The target is a eukaryotic pyridine nucleotide-disulphide oxidoreductase dimerisation domain-containing protein.

Target sequence: MEYSDVSTTVFTPLEYGCVGYSEEAAVKKFGRENLKIFASEFTPLFWNFANRKGTCYAKLIVKKEDDVVIGFHYLGPDAAEVTQGFGVVIKLKAKKSDLDNVVGIHPSVAEEIVQMSTWK

Starting minibinder: SPIITVEKDGNVVTIDDYGNILKRIDKNGNDITNEPQPDYSKLRKYSKKFRKKYKKLKSPKLRPILMILYRIHIRFYMKYILPLENQ

The two are predicted to dock like this:
């Protein structure tokens, strides 16, 4: 591996961040049948402009009972900033429907996360 | 309130809610606000769309969430997209 190539790829490094419940902890506490687990692999739109390939990953853990977001996991660029933002979402006890209602006009990493519509 | 962002070159840029550049500081701490700047016109266009949606959004709960998404997008734009557009 060439270090010059690593320097170039550090431009958009993939970092991990999480806040709130892990899937394992949420399942143990609430039961899987009482959760909605939204998870998606995606390529941010600006990577296409940069001719970059690869995937980011995001997970939202939601209680079925009240639709409240209780966990967030992210692998992608600037994970600390993204995770801090979604930490506030969790502190506000935002519902998944609240996130659906604030979808923006321009796709971004944050909008990819909130636009997830299928769960397991 | 102002958003503090970082450009690819390490410049720290302070932006108001309308996409106007309030301050630019280089890696060495020098104020470079009045030096030649990248084209920020697309940033301002996005900020105008955000302000329209923010004004229409009446819920006290949803406004902070929209602001969070906006700040994340602006930081990503300044760091990753803007440099590509100025090549």
């Amino acid at each position: 591996m060439e270090y010059s190539d690593v320097s170039t790829t550090v431009f958009t490094p993939l970092e991990y961040g999480c806040v709130g419940y892990s899937e394992e902890a949420a399942v143990k506490k609430f039961g899987r049948e009482n959760l909605k687990i939204f998870a998606s692999e995606f390529t941010p739109l600006f990577w296409n402009f940069a001719n970059r390939k690869g995937t980011c990953y995001a997970k939202l853990i939601v209680k079925k009972e009240d639709d409240v977001v209780i966990g967030f996991h992210y692998l992608g660029p600037d994970a600390a900033e993204v995770t801090q933002g979604f930490g506030v979402v969790i502190k506000l006890k935002a519902k998944k429907s609240d996130l659906d209602n604030v979808v923006g006009i321009h796709p971004s990493v944050a909008e990819e996360i909130v636009q997830m519509s299928t769960w397991k | 309130s102002p958003i503090i962002t970082v450009e690819k070159d390490g410049n720290v840029v302070t932006i108001d809610d309308y996409g106007n550049i309030l301050k630019r500081i280089d890696k060495n701490g020098n104020d470079i606000t009045n030096e030649p700047q990248p084209d920020y016109s697309k940033l301002r266009k996005y900020s105008k769309k955000f302000r329209k949606k923010y004004k229409k959004l009446k819920s006290p709960k949803l406004r902070p969430i929209l602001m969070i998404l906006y700040r994340i997008h602006i930081r990503f734009y300044m760091k990753y997209i803007l440099p590509l557009e100025n090549q």

The structures and verdicts here come from computed predictions of the interface, not from measurements.

The first design makes the swap R75F in the binder's second helix, and the modelled interface improves. R75 formed a salt bridge with the target's E81, whereas the phenylalanine lies against both E81 and D78. Even acidic side chains have carbon stems, and covering them may be worth more here than an exposed ion pair. Elsewhere, the binder's H73 gains a hydrogen bond to the backbone of target P107, while its Y46 and K49 lose touch with target H106 and I105. This becomes the current lead.

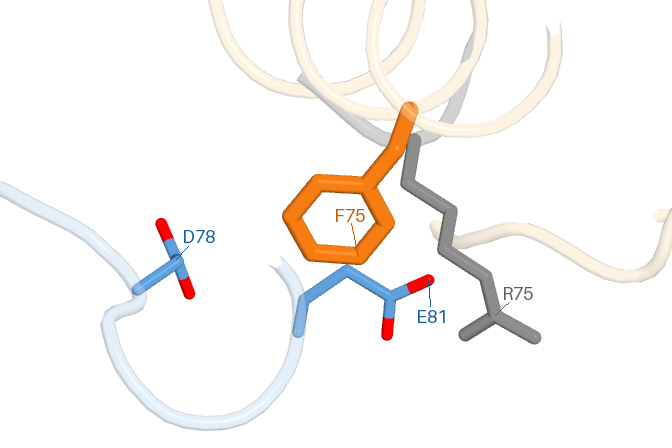
R75F beside target D78 and E81, with the old side chain in gray, the new one in orange and the target's residues in blue. Only one of the repeated predictions is pictured each time, with dashes for its possible hydrogen bonds; the description keeps to bonds found in a majority of the models.

Next come L69I and I72Q, both in the second helix, and together they are predicted to destabilize the complex severely. In the current lead, L69 touches the target's V102 and V114, and I72 sits against its V82, F86 and A110. The variant cannot be placed reliably, so there are no new contacts to read. Burying an amide among nonpolar residues could be costly, as could branching close to the backbone at position 69. Neither swap is kept.

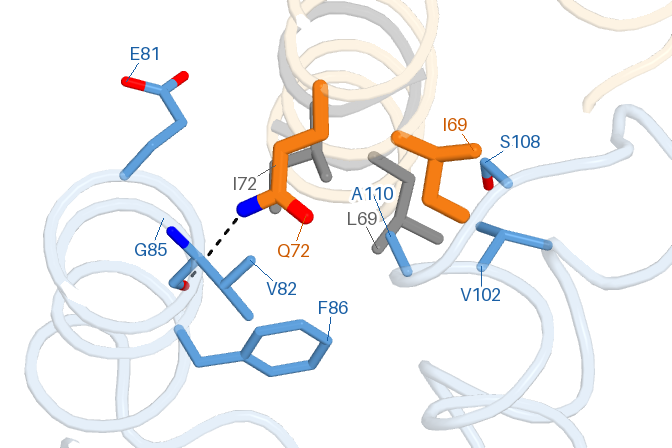
L69I and I72Q among target residues including V82, F86, V102 and A110.

Pairing I65F with L66K, a turn earlier on that helix, is expected to reduce affinity sharply. I65 only grazes the target's L92, A94, D98, L99 and V102, while L66 rests on V102. Again no trustworthy binding mode emerges. The ring may need more room than there is, or the lysine may be a poor partner for a valine. The current lead stands.

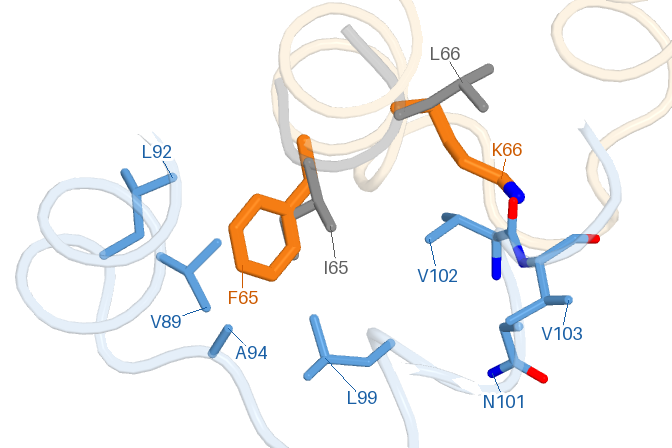
I65F and L66K, superimposed on the earlier design's pose, near target L92, A94, L99 and V102.

With L62Q and L69F, also in the second helix, the modelled interface improves. L62 lay against the target's D98 and V102; glutamine keeps those neighbours and adds hydrogen bonds to D98 and N101, polar partners that suit an amide. F69 retains the leucine's contacts with target V102 and V114 and reaches on to F86, L99, V103 and A110. In exchange, the binder's K61 loses its salt bridge to target D98, and I72 leaves target F86. Either swap could account for the gain, and both join R75F in the current lead.

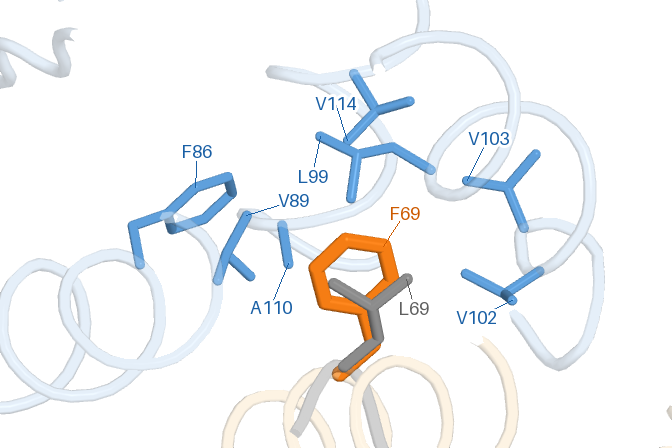
L69F surrounded by target F86, V89, L99, V102, V103, A110 and V114.

The next design combines Q62M and K79Y, toward opposite ends of the second helix, and is predicted to destabilize the complex greatly. Methionine cannot reproduce the glutamine's hydrogen bonds to target D98 and N101, and tyrosine lacks the charge that paired K79 with target D78. Losing both polar anchors is a plausible cause, although the variant's placement is too uncertain to confirm it. The swaps are dropped.

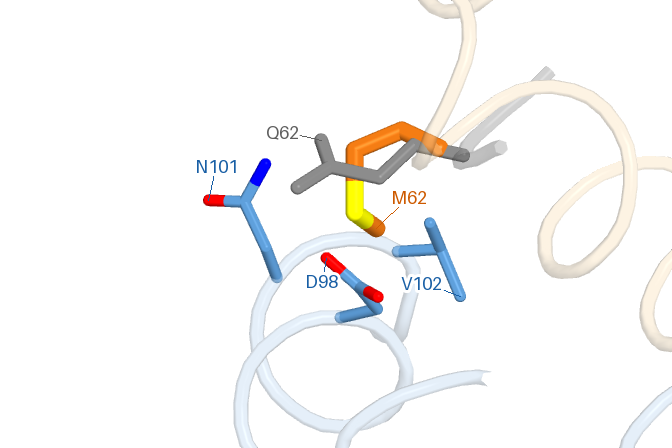
Q62M, overlaid on the earlier design's pose, beside target D98, N101 and V102.

When Q62W is combined with F75L, the modelled interface deteriorates markedly. Tryptophan still hydrogen-bonds to the target's D98 and touches V102, but gives up the glutamine's hold on N101. L75 covers target D78 and E81 as the phenylalanine did. Other binder contacts disappear too: Y46 with target H106, K53 with the backbone of target N101, and I65 with target A94. The bulky indole may be shifting the binder, but this pair alone cannot assign the blame, and it is set aside.

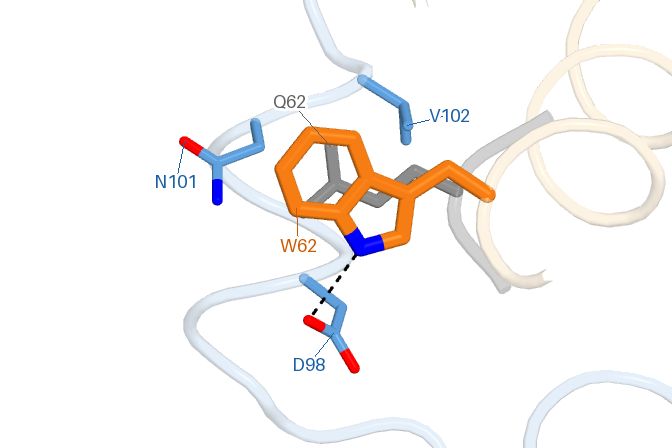
Q62W next to target D98, N101 and V102.

F75L on its own leaves predicted affinity essentially unchanged. Leucine meets the same target residues, D78 and E81, with some reshuffling of nonpolar contacts along the helix. Position 75 therefore seems to favor a hydrophobic side chain without needing an aromatic one. The result also points to Q62W, alone or in combination, as the source of the previous loss. The current lead keeps F75.

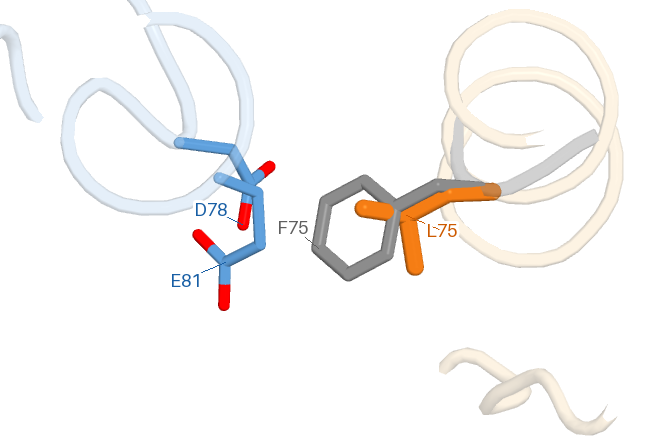
F75L alongside target D78 and E81.

A design carrying K8Q in a loop, with I68V and F76L in the second helix, is expected to reduce affinity drastically. K8 has no lasting contact with the target. I68, however, lies over the target's G85 and V88, and F76 nestles among its F46, P77, D78, V82 and V109. The variant finds no dependable position. Both helix swaps shrink nonpolar side chains and may leave gaps, though their effects cannot be separated. None is carried forward.

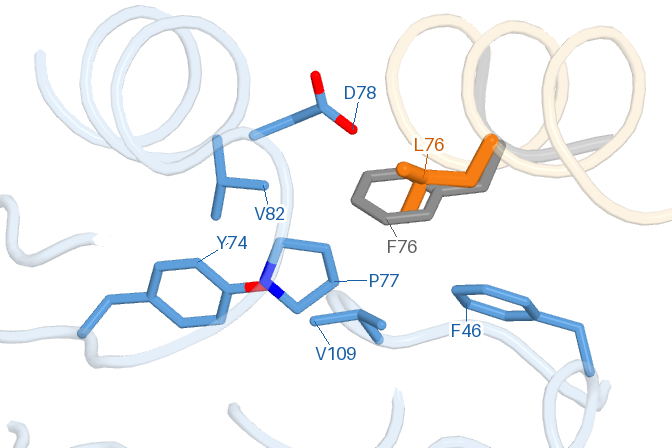
F76L amid target F46, Y74, P77, D78, V82 and V109.

Making I4V in the first strand, with P64K and H73F in the second helix, is predicted to stabilize the complex. Position 4 has no persistent target contact before or after. P64 scarcely reached the target's L92, whereas lysine leans on it, and removing a proline may also steady the helix. F73 keeps the histidine's neighbours, target H106 and S108, but offers them a less polar ring. The binder's I68 additionally picks up target V89, while Q62 lets go of target N101 and K61 loses its hydrogen bond to the backbone of target K93. The credit belongs to the set, and all three swaps enter the current lead.

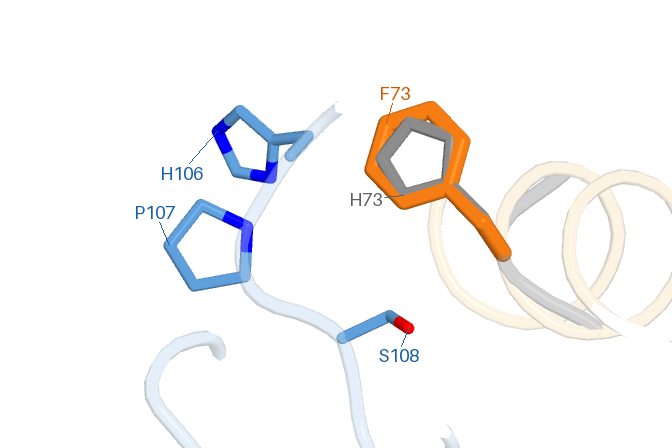
H73F beside target H106, P107 and S108.

The single swap F69H follows, and the modelled interface deteriorates badly. Histidine still touches the target's V102, A110 and V114 but no longer reaches F86 or V103. New contacts elsewhere, including binder Y70 with target I105, do not compensate. The likely trouble is that the ring's polar nitrogens give up water to enter a hydrophobic pocket that offers little in return. F69 stays.

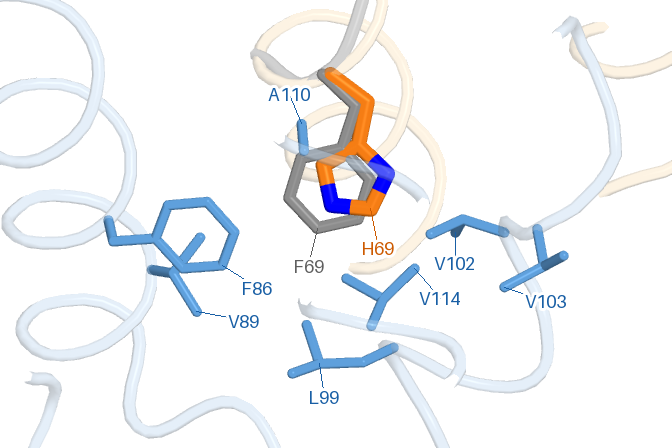
F69H among target residues including F86, V102, V103, A110 and V114.

The loop swaps D17K and L57I make no appreciable difference to the predicted stability of the complex. Position 17 does not engage the target with either charge. L57 only brushed target N101 and V102, and isoleucine settles more fully against V102. The binder's K61 and Q62 also recover their hydrogen bonds to the target's K93 backbone and N101, respectively. These additions bring no evident benefit, so the contacts alone do not explain the result. The current lead is retained.

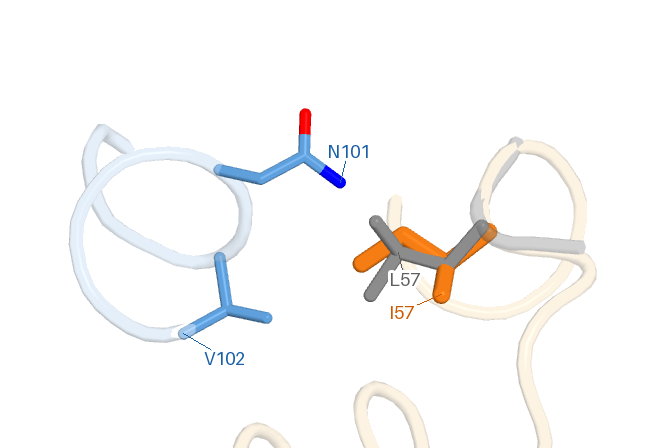
L57I near target N101 and V102.

At the far end of the second helix, K79V, Y80P and L84I together are expected to reduce affinity steeply. K79 formed a salt bridge with the target's D78, which valine hardly reaches. Y80 hydrogen-bonded to that same aspartate and lay against target T12 and F46, and L84 covered target F49 and A50; neither replacement maintains a contact. Proline also lacks the backbone NH that a helix relies on. This whole end appears to lose its grip, and the design is discarded.

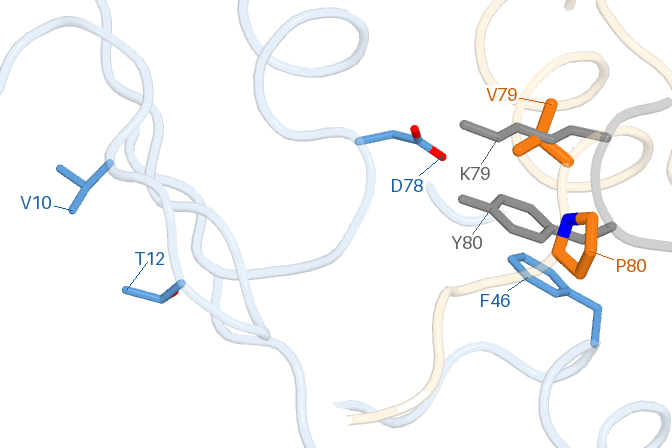
Y80P and K79V with target V10, T12, F46 and D78.

Combining Y46F in the first helix with I68F in the second is predicted to destabilize the complex substantially. The binder's residue 46 moves from target H106 to P107. I68 fitted against the target's G85, V88 and V89, yet the larger phenylalanine makes no consistent contact at all. The binder's F73 and Y80 also lose target H106 and T12, respectively. A glycine lets a neighbouring helix approach closely, so there may be no room for a ring over G85, though Y46F could contribute as well. Neither swap is adopted.

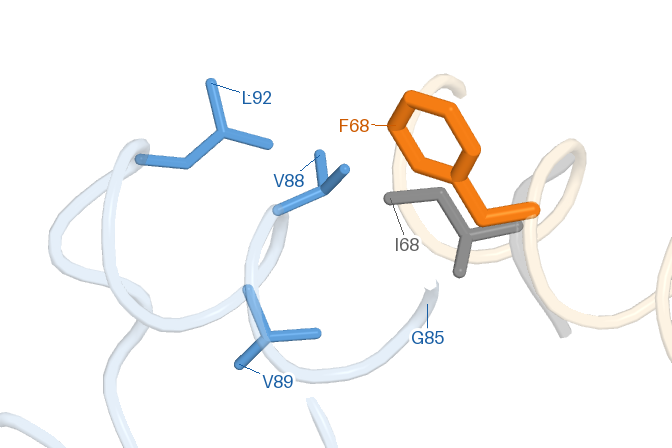
I68F by target G85, V88, V89 and L92.

F69L restores the starting residue at that position, and the modelled interface holds about level. Leucine touches the target's V102, A110 and V114 and gives up F86 and V103, while the binder's K61 regains its links to target K93 and D98. Histidine had the same neighbours as this leucine and fared far worse, which suggests that being nonpolar matters more here than reach. It also hints that L62Q contributed to the earlier joint gain, although the surrounding sequence has since changed. The current lead keeps its phenylalanine.

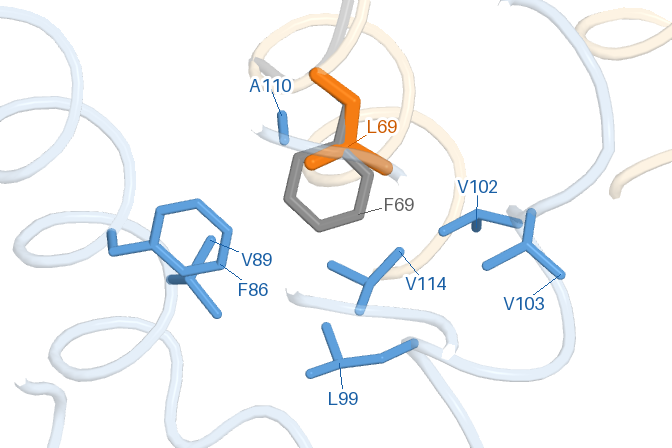
F69L among target residues including F86, V102, V103, A110 and V114.

The next design puts N11Y in the second strand and Q62N and L66F in the second helix, and is expected to reduce affinity. Position 11 remains without a regular target partner. Asparagine, a methylene shorter than glutamine, keeps the target's V102 but loses the hydrogen bond to D98. F66 adds target I105 to the leucine's contact with V102. Meanwhile the binder's K53 loses target N101 and V102, and its Y46 loses target H106. The shorter amide may fall short of its partner, or the new ring may displace the first helix. These swaps are left behind.

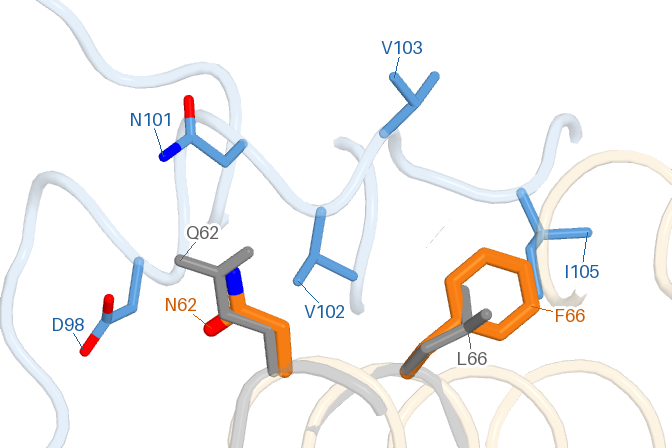
Q62N and L66F near target D98, N101, V102, V103 and I105.

With Q62K, F75R and P83E, all in the second helix, the modelled interface deteriorates severely. K62 touches the target's N101 instead of D98 and V102, and forms no salt bridge with D98 despite its charge; the binder's K61 does so instead. R75 recovers its salt bridge to target E81 but loses the ring's coverage of D78 and E81. Position 83 has no stable contact either way. The loss agrees with the earlier preference for phenylalanine over arginine at 75, but the other swaps may share responsibility, and none is kept.

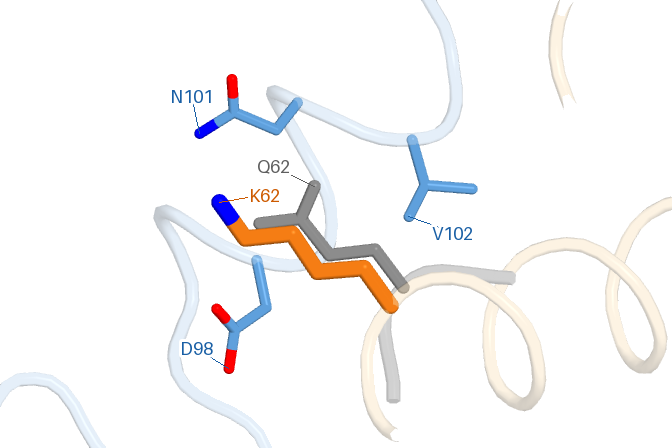
Q62K beside target D98, N101 and V102.

The best design overall is therefore the current lead, carrying I4V, L62Q, P64K, L69F, H73F and R75F. Its interface is modelled with confidence, and the swaps together are expected to enhance affinity greatly over the start.

Final sequence: SPIVTVEKDGNVVTIDDYGNILKRIDKNGNDITNEPQPDYSKLRKYSKKFRKKYKKLKSPKQRKILMIFYRIFIFFYMKYILPLENQ

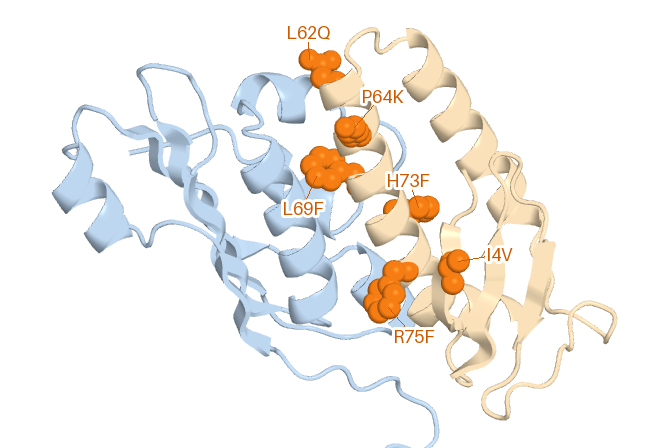
The whole final complex, with the target in pale blue, the binder in pale orange and side chains that differ from the start as orange spheres.

For this target, the predictions favor a long helix with a hydrophobic face and polar anchors toward each end. In the middle, binder I65 and L66 gather around target V102, I68 lies over target G85, V88 and V89, I72 meets target A110, and F76 fills the patch between target F46 and V109. These residues were only changed in combinations, all of which fared worse. The evidence is cleaner at binder positions 69 and 75, where either phenylalanine or leucine serves, even though 75 faces acidic residues. F73 against target H106 and S108, and K64 against target L92, belong to a favorable set, while the first helix lends support through Y46, K49 and K53.

At one end, the favored anchor is a glutamine at binder position 62 that reaches target D98. At the other, binder K79 and Y80 hold target D78, backed by I81 and L84 on the surface around target F46 and F49. The predictions argue against histidine at binder position 69 and arginine at 75. Less directly, they discourage polar residues elsewhere on the hydrophobic face, resizing I68, shrinking F76, putting proline at 80, and exchanging Q62 for a bulkier, shorter, nonpolar or positively charged side chain.